The target is the iron-sulfur cluster assembly protein CyaY from Myxococcia.

Target sequence: MAASKYRERARQTMTAIVSAFDDVDADDVDVEEAGDVIHLRFRGGSRCVINTQSPVEQIWLAGEGRGWHFSYDETHGKWVSDKDSDEELFAVIARITKNAVSIDLTF

Starting minibinder: NEEIIYRLQNHFMQVLDAPPGQMRILLKEFKKELKEIAEKVEDPRLKQVIKNFSDMADFLEDILAEEEEAEEEEEEEEQ

Modelled complex:
């Protein structure tokens, strides 16, 4: 039962990430998606990759030379970093995007 | 086996940070490492993590190929 909840939530979360870029010019951020992986290429050449990792029920993010592992916090309804509970998945993506191309994302 | 997972993620981050023109070479090296580790690992959950890295590497390789095609088209349009 927990694994099926993870899969549904992860799918919804990955869809929400892609949708956050719907109004962003492709010249600023190029978004590619294939199944459980999202690749972002920012103007200037930097990249961010977000992927699901179902064996550990997490979403992983690689960007800015760092890696994050996010687990779902049932109480607060958010994906929270295993190293720093103050870091939330959407906020990290928004910060990376702001740093790279000065665009304010909303989810 | 957390050490293997962290090593692979660190290597993938190095690929993502590679200078232009080096990324495809580093990606091929990363895919070779994934294959070698997959042959030695017996834990099915860890095998699936390694496969997910391999799928990500294949996806990135396709993206890089598309970027090269777009660059060639721009060069052909210039006179």
């Amino acid at each position: 039962m927990a694994a099926s909840k993870y899969r549904e939530r992860a799918r919804q979360t990955m869809t929400a990430i892609v949708s956050a870029f719907d109004d962003v010019d492709a010249d600023d951020v190029d978004v590619e998606e294939a199944g459980d992986v999202i690749h972002l290429r920012f103007r200037g050449g930097s990249r961010c990759v977000i992927n699901t990792q179902s064996p550990v029920e997490q979403i992983w993010l690689a960007g800015e030379g760092r890696g994050w592992h996010f687990s779902y916090d049932e109480t607060h309804g958010k994906w929270v970093s295993d190293k720093d509970s103050d870091e939330e998945l959407f906020a990290v993506i928004a910060r990376i995007t702001k740093n790279a191309v000065s665009i304010d994302l909303t989810f | 086996n957390e050490e293997i997972i962290y090593r692979l993620q660190n290597h993938f981050m190095q690929v993502l940070d590679a200078p232009p023109g080096q990324m495809r070479i580093l990606l091929k090296e990363f895919k070779k490492e994934l294959k070698e580790i997959a042959e030695k690992v017996e834990d099915p959950r860890l095998k699936q993590v390694i496969k997910n890295f391999s799928d990500m590497a294949d996806f990135l390789e396709d993206i890089l190929a598309e970027e090269e095609e777009a660059e060639e088209e721009e060069e052909e349009e210039e006179q």

All structures and outcomes here are computed predictions, and none has been confirmed by experiment.

## Variant 1

Q: In the binder's helix 3, Arg45 hydrogen-bonds to the backbone of target Pro55, and Val49 rests on target Pro55 and Trp60. Do R45K and V49I improve predicted recognition?

A: Yes, predicted recognition improves. Lys45 touches the proline without the hydrogen bond, while Ile49 adds target Gln53 to its contacts. The larger side chain may fill this spot better. Both swaps enter the running best.

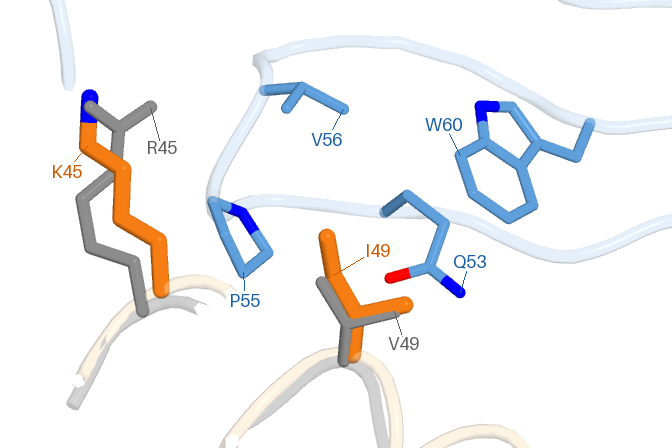
V49I and R45K near target Gln53, Pro55 and Trp60, with old side chains gray, new ones orange and target residues blue. The close-ups each come from a single predicted structure, whose polar contacts are dashed; a bond that most other predictions lack is treated as absent in the text.

## Variant 2

Q: In helix 1, binder Gln9 hydrogen-bonds to target His69, while binder Val15 has no stable partner. With Q9E and V15I, would predicted binding suffer?

A: No, it would improve. Glu9 keeps the bond and also touches target Trp60, while Ile15 stays off the target. A carboxylate may suit the histidine better than an amide. Both swaps carry forward.

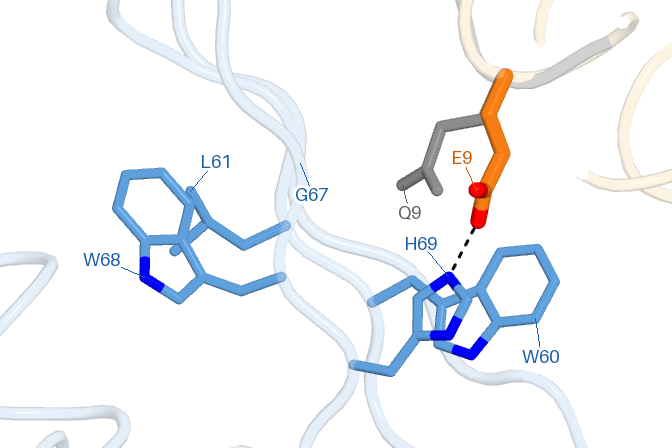
Q9E beside target Trp60 and His69.

## Variant 3

Q: In helix 3, binder Ile63 lies against target Glu32 and His39, and binder Glu67 forms salt bridges with target Arg41 and Arg47. What do I63Y and E67Q do to predicted affinity?

A: They lower it. Tyr63 gains a hydrogen bond to target Asp30, but neutral Gln67 leaves the arginines. The lost charge pairing probably outweighs the new bond.

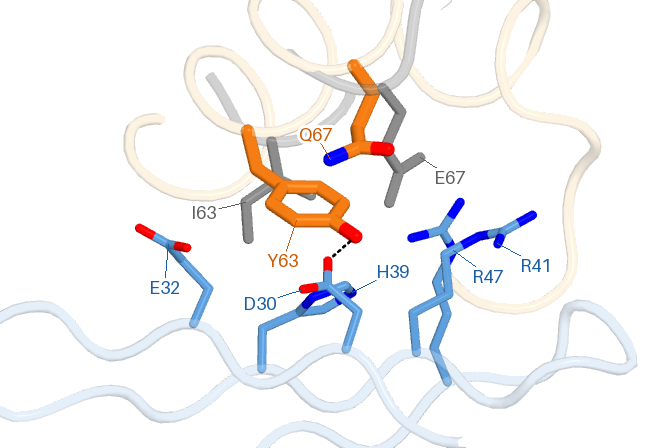
I63Y and E67Q among target Asp30, Glu32, His39, Arg41 and Arg47.

## Variant 4

Q: Binder Ile49 sits on target Pro55 and Trp60, and binder Asn52 hydrogen-bonds to target Gln53. How does predicted affinity change with I49R and N52E?

A: It falls sharply. The variant has no reliable placement on the target, so its contacts are unknown. Charged groups may be hard to accommodate beside this largely nonpolar patch.

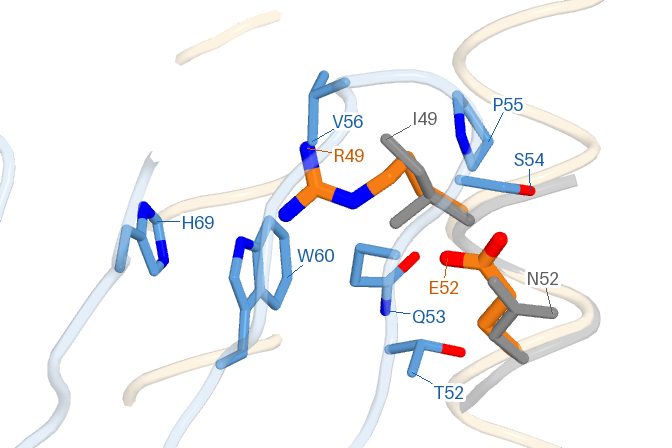
I49R and N52E, laid onto the earlier design's pose, near target Gln53, Pro55 and Trp60.

## Variant 5

Q: Binder Met13 touches target Arg66, and binder Leu16 target Val49 and Ala62. Binder Phe59 covers target Glu32, Glu33, Ala34 and Val37, while binder Leu60 meets target His39. Does the M13L, L16M, F59Y, L60I variant retain less predicted affinity than the running best?

A: Yes, it retains less. Leu13 broadens its contacts and Tyr59 hydrogen-bonds to the backbone of target Glu33. However, Met16 shifts to target Arg47 and Ile60 to target Val49, which may disturb the central packing.

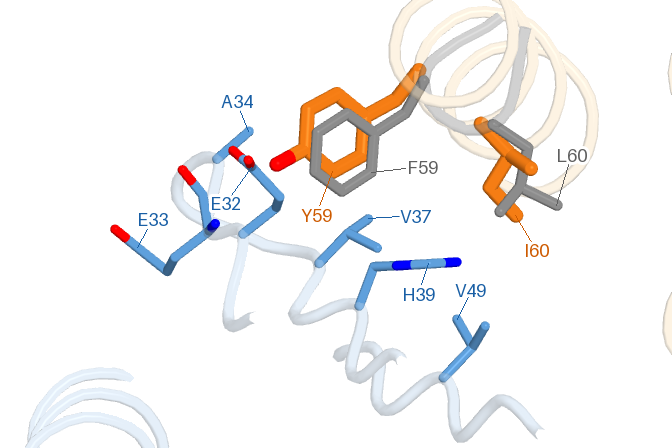
F59Y and L60I near target Glu33, Val37, His39 and Val49.

## Variant 6

Q: Binder Leu16 and Phe59 sit on the target's strands, binder Leu64 grazes target Arg47, and binder Glu66 lies near the like-charged target Glu32. With L16R, F59Y, L64F and E66Q, is predicted binding tightened or loosened?

A: Greatly loosened, by the look of it, and the complex has no dependable arrangement. One suspect is Arg16, which puts a charge where leucine met the nonpolar target Val49 and Ala62.

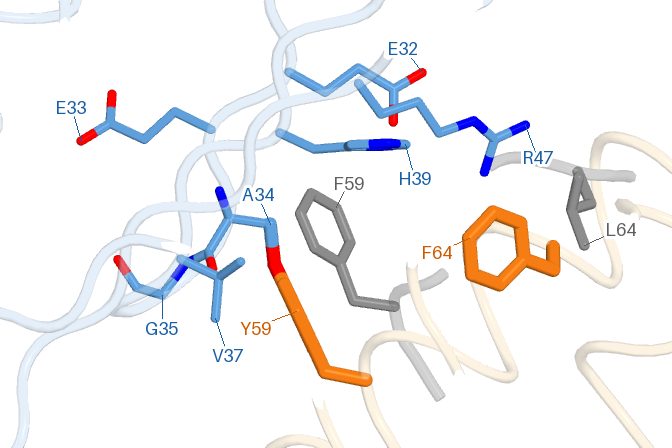
F59Y and L64F with target Glu32, Ala34, Val37 and Arg47.

## Variant 7

Q: In helix 1, binder Ile5 leans on target Trp60, and binder Leu16 on target Val49 and Ala62. Do I5M and L16F improve predicted recognition?

A: No, it worsens greatly. Met5 keeps the tryptophan contact, Phe16 trades target Ala62 for Arg47, and binder Asn52 stops packing against target Gln53. The ring may be too bulky for leucine's place.

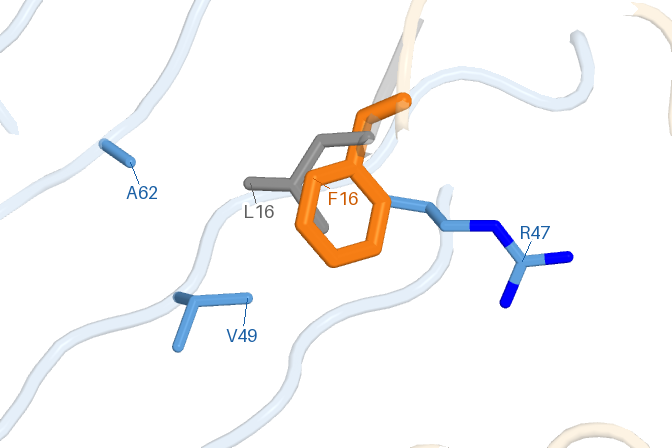
L16F near target Arg47, Val49 and Ala62.

## Variant 8

Q: Binder Asp17 only brushes target Gly65, whereas binder Phe59 spreads from target Glu32 to Val37. With D17L and F59I, would predicted binding suffer?

A: Yes, it would. Leu17 remains peripheral, and Ile59 keeps target Ala34 and Val37 but loses Glu32 and Glu33. A branched chain seems unable to cover as much strand as a flat ring.

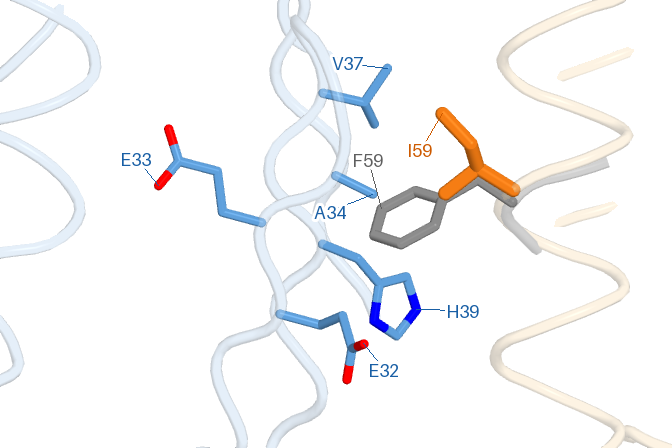
F59I near target Glu32, Glu33, Ala34 and Val37.

## Variant 9

Q: Binder Asp17 is at the interface's edge, and binder Leu60 presses against target His39. What do D17N and L60N do to predicted affinity?

A: They lower it greatly. Asn17 still just brushes the target, and Asn60 hydrogen-bonds to the histidine. That bond probably cannot repay the loss of leucine's hydrophobic packing.

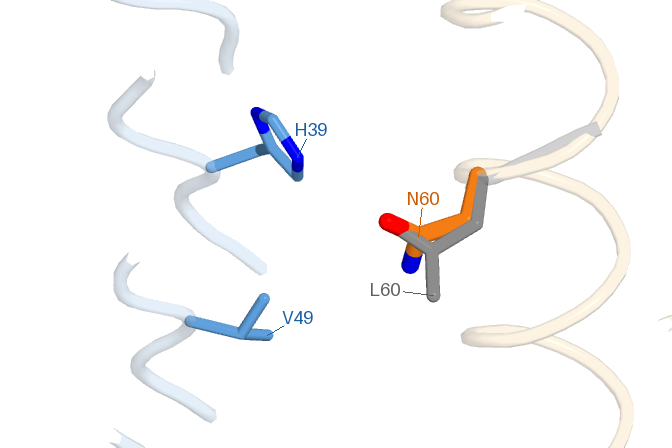
L60N near target His39 and Val49.

## Variant 10

Q: Binder Asp17 skims target Gly65, and binder Phe59 lies across target Glu32, Glu33, Ala34 and Val37. How does predicted affinity change with D17F and F59K?

A: It falls steeply. Phe17 finds no lasting contact. Lys59 forms a salt bridge with target Asp36 but leaves both glutamates, suggesting that coverage matters more here than charge pairing, even on an acidic surface.

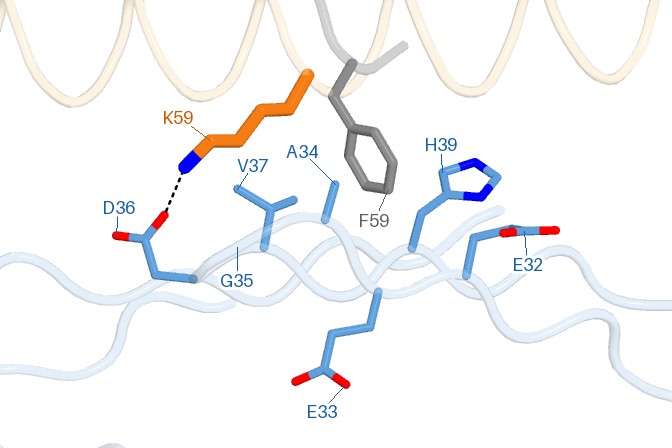
F59K near target Glu32, Glu33, Ala34, Asp36 and Val37.

## Variant 11

Q: Take the same binder residues, Asp17 by target Gly65 and Phe59 on the strand surface. Does the D17H, F59L variant retain less predicted affinity than the running best?

A: Yes, it retains less. His17 makes no steady contact, and Leu59, like isoleucine, reaches only target Ala34 and Val37. Hydrophobicity alone seems insufficient at this position.

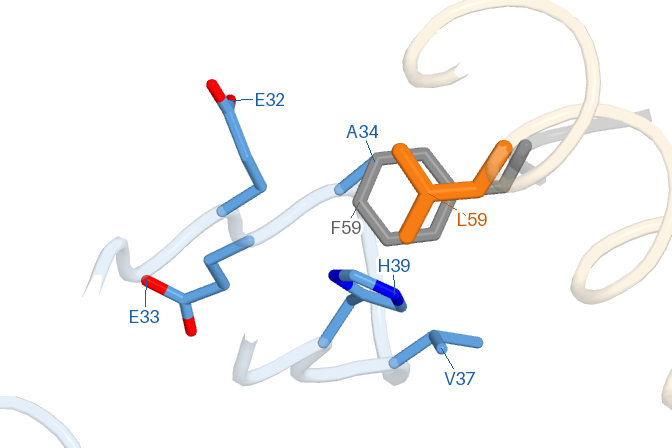
F59L near target Glu32, Glu33, Ala34 and Val37.

## Variant 12

Q: Binder Met13 touches target Arg66, binder Lys45 target Pro55, binder Phe53 target Trp60, and binder Met56 target Val37 and Asn51. With M13I, K45A, F53W and M56T, is predicted binding tightened or loosened?

A: Loosened, it appears. Ile13 adds target Gly65 and Trp53 keeps its partner, but Ala45 hardly reaches the proline and Thr56 loses the asparagine. The shortened side chains may leave gaps.

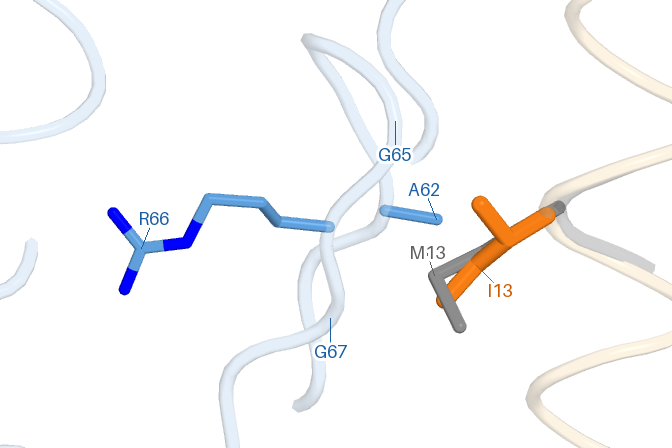
M13I near target Gly65 and Arg66.

## Variant 13

Q: Binder Phe12 contacts target Val49 and Ala62, binder Gln48 target Pro55, and binder Ile63 target Glu32 and His39. Binder Glu67 pairs with target Arg41 and Arg47. Do F12Y, Q48M, I63L and E67F improve predicted recognition?

A: No, it worsens markedly. Met48 and Leu63 keep their partners, but Tyr12 loses the valine. Phe67 rests on target Arg41 and cannot form salt bridges, a likely part of the cost.

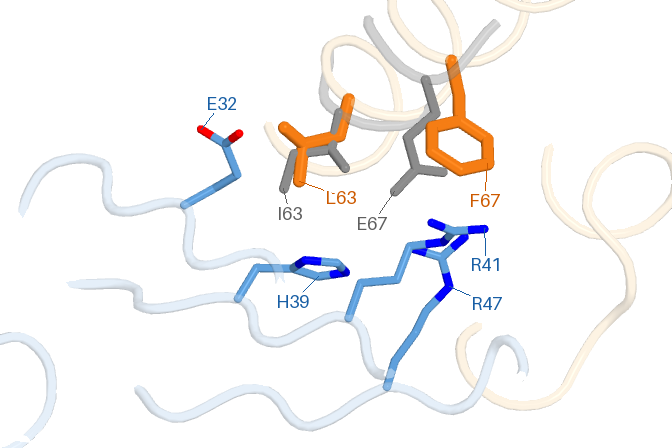
E67F and I63L near target Glu32, His39, Arg41 and Arg47.

## Variant 14

Q: Binder Glu9 touches target Trp60 and His69, and binder Met56 target Val37 and Asn51. Binder Leu64 grazes target Arg47, which pairs with binder Glu67. With E9D, M56H, L64M and E67V, would predicted binding suffer?

A: Yes, badly. His56 and Met64 keep similar contacts, while the shorter Asp9 holds only its hydrogen bond to the histidine. Val67 gives up the salt bridges, again suggesting that an acid belongs there.

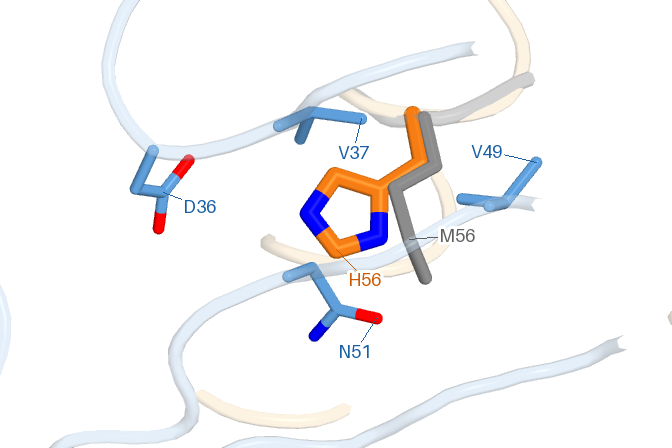
M56H near target Val37 and Asn51.

## Variant 15

Q: Binder Met13 touches target Arg66, and binder Ala18, in a loop, has no steady partner. Binder Leu64 skims target Arg47, and binder Glu66 sits near target Glu32. What do M13L, A18L, L64A and E66R do to predicted affinity?

A: They raise it. Leu13 spans target Ala62, Gly65 and Arg66, Leu18 brushes target Arg47, and Ala64 is clear of the target. Binder Arg66 forms a salt bridge with target Glu32. Turning repulsion into attraction plausibly helps, though no swap is tested alone. All four join the running best.

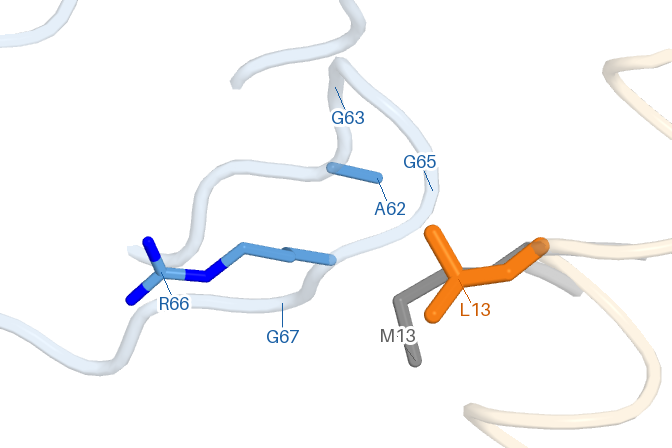
M13L near target Ala62, Gly65 and Arg66.

## Variant 16

Q: Binder Leu16 rests on target Val49, and binder Ile49 on target Gln53, Pro55 and Trp60. Binder Ile63 and Arg66 both meet target Glu32. How does predicted affinity change with L16Q, I49L, I63H and R66H?

A: It drops sharply. Gln16 and His63 make new hydrogen bonds, but Gln16 leaves the valine, Leu49 leaves the tryptophan, and His66 loses the salt bridge. The new bonds apparently cannot offset those losses.

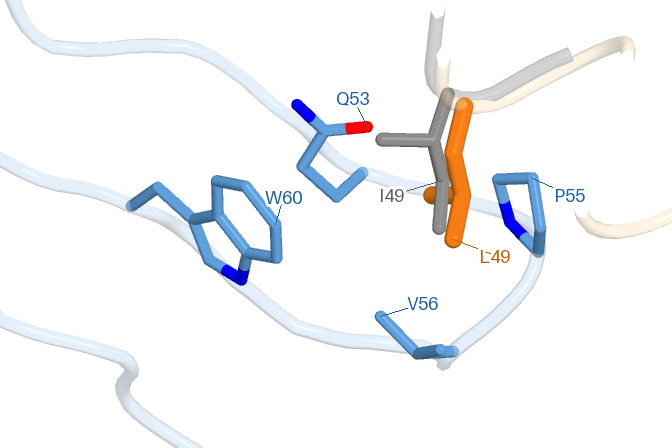
I49L near target Gln53, Pro55, Val56 and Trp60.

## Variant 17

Q: Binder Leu13 lies on target Ala62, Gly65 and Arg66, and binder Leu16 on target Val49. Binder Lys45 and Gln48 touch target Pro55. Does the L13F, L16F, K45R, Q48E variant retain less predicted affinity than the running best?

A: Yes, far less. Both rings touch more of the target, Arg45 regains its hydrogen bond, and Glu48 stays on the proline. These contacts do not explain the drop, though crowding by the rings is possible.

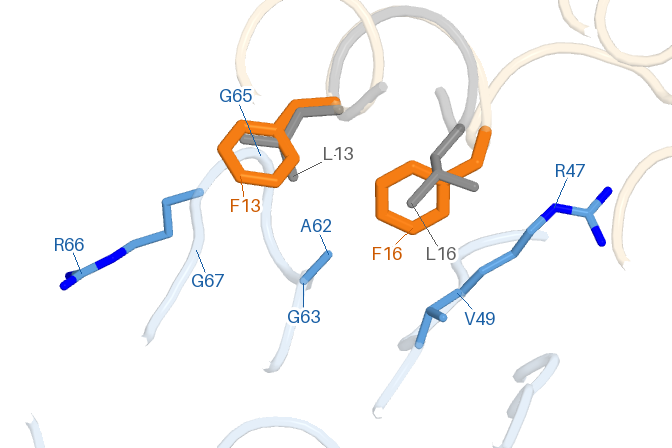
L13F and L16F near target Arg47, Val49, Ala62 and Arg66.

## Variant 18

Q: Binder Met23, in helix 2, touches target Arg47, and binder Gln48 target Pro55. Binder Ile63 meets target Glu32 and His39, and binder Glu67 bridges target Arg41 and Arg47. With M23V, Q48Y, I63N and E67Q, is predicted binding tightened or loosened?

A: Much loosened, it seems. Tyr48 keeps its contact, but Val23 scarcely reaches the target. Asn63 and Gln67 hydrogen-bond to the arginines, probably a weak substitute for salt bridges, and binder Leu60 loses its packing.

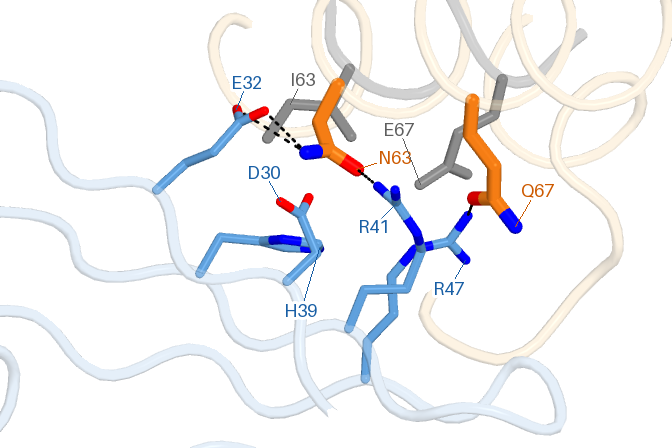
I63N and E67Q near target Glu32, His39, Arg41 and Arg47.

## Variant 19

Q: Binder Leu13 touches target Ala62, Gly65 and Arg66, and binder Gln48 target Pro55. Binder Asp55 and Glu72 have no stable partners. Do L13I, Q48E, D55N and E72L improve predicted recognition?

A: No, it is about the same. Ile13 loses the alanine, Glu48 adds a hydrogen bond to target Ser54, and Asn55 and Leu72 stay off the target. The effects may be small or may cancel. The running best stands.

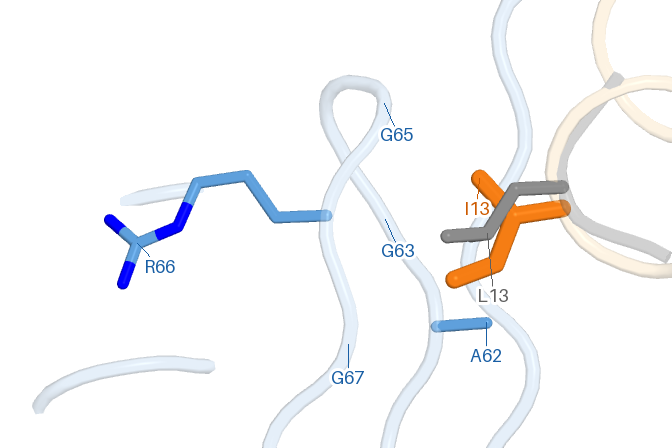
L13I near target Ala62, Gly65 and Arg66.

## The resulting design

The best design overall is variant 15, which carries Q9E, M13L, V15I, A18L, R45K, V49I, L64A and E66R. Its interface is modelled with confidence, and its predicted binding is far better than the starting design's.

Final sequence: NEEIIYRLENHFLQILDLPPGQMRILLKEFKKELKEIAEKVEDPKLKQIIKNFSDMADFLEDIAAREEEAEEEEEEEEQ

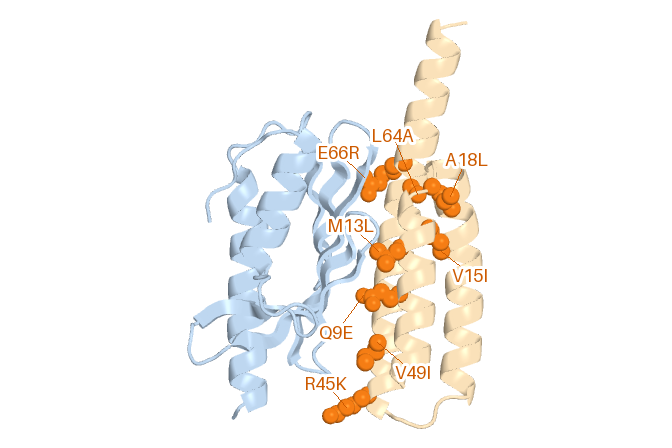
The final complex, with the target pale blue, the binder pale orange and side chains that differ from the start as orange spheres.

## What this target wants

The predictions favor hydrophobic packing across the target's strands, flanked by matched charges. Because the swaps came in groups, each preference is an inference.

In the binder's helix 1, the favored design has Ile5 on target Trp60, Glu9 hydrogen-bonding to target His69, Phe12 on target Ala62 and Leu16 on target Val49. Leucine or isoleucine appears acceptable at binder position 13.

In helix 3, binder Ile49 and Phe53 cover target Trp60, binder Asn52 bonds to target Gln53, and binder Met56, Phe59, Leu60 and Ile63 pack around target Val37 and His39. Binder position 66 seems to want arginine opposite target Glu32, and position 67 an acid opposite target Arg41 and Arg47.

The predictions argue against replacing binder Leu16 or Phe59, removing the charge at position 67, or putting polar groups at positions 49, 60 and 63. A new hydrogen bond or salt bridge is not expected to pay off when it costs established packing.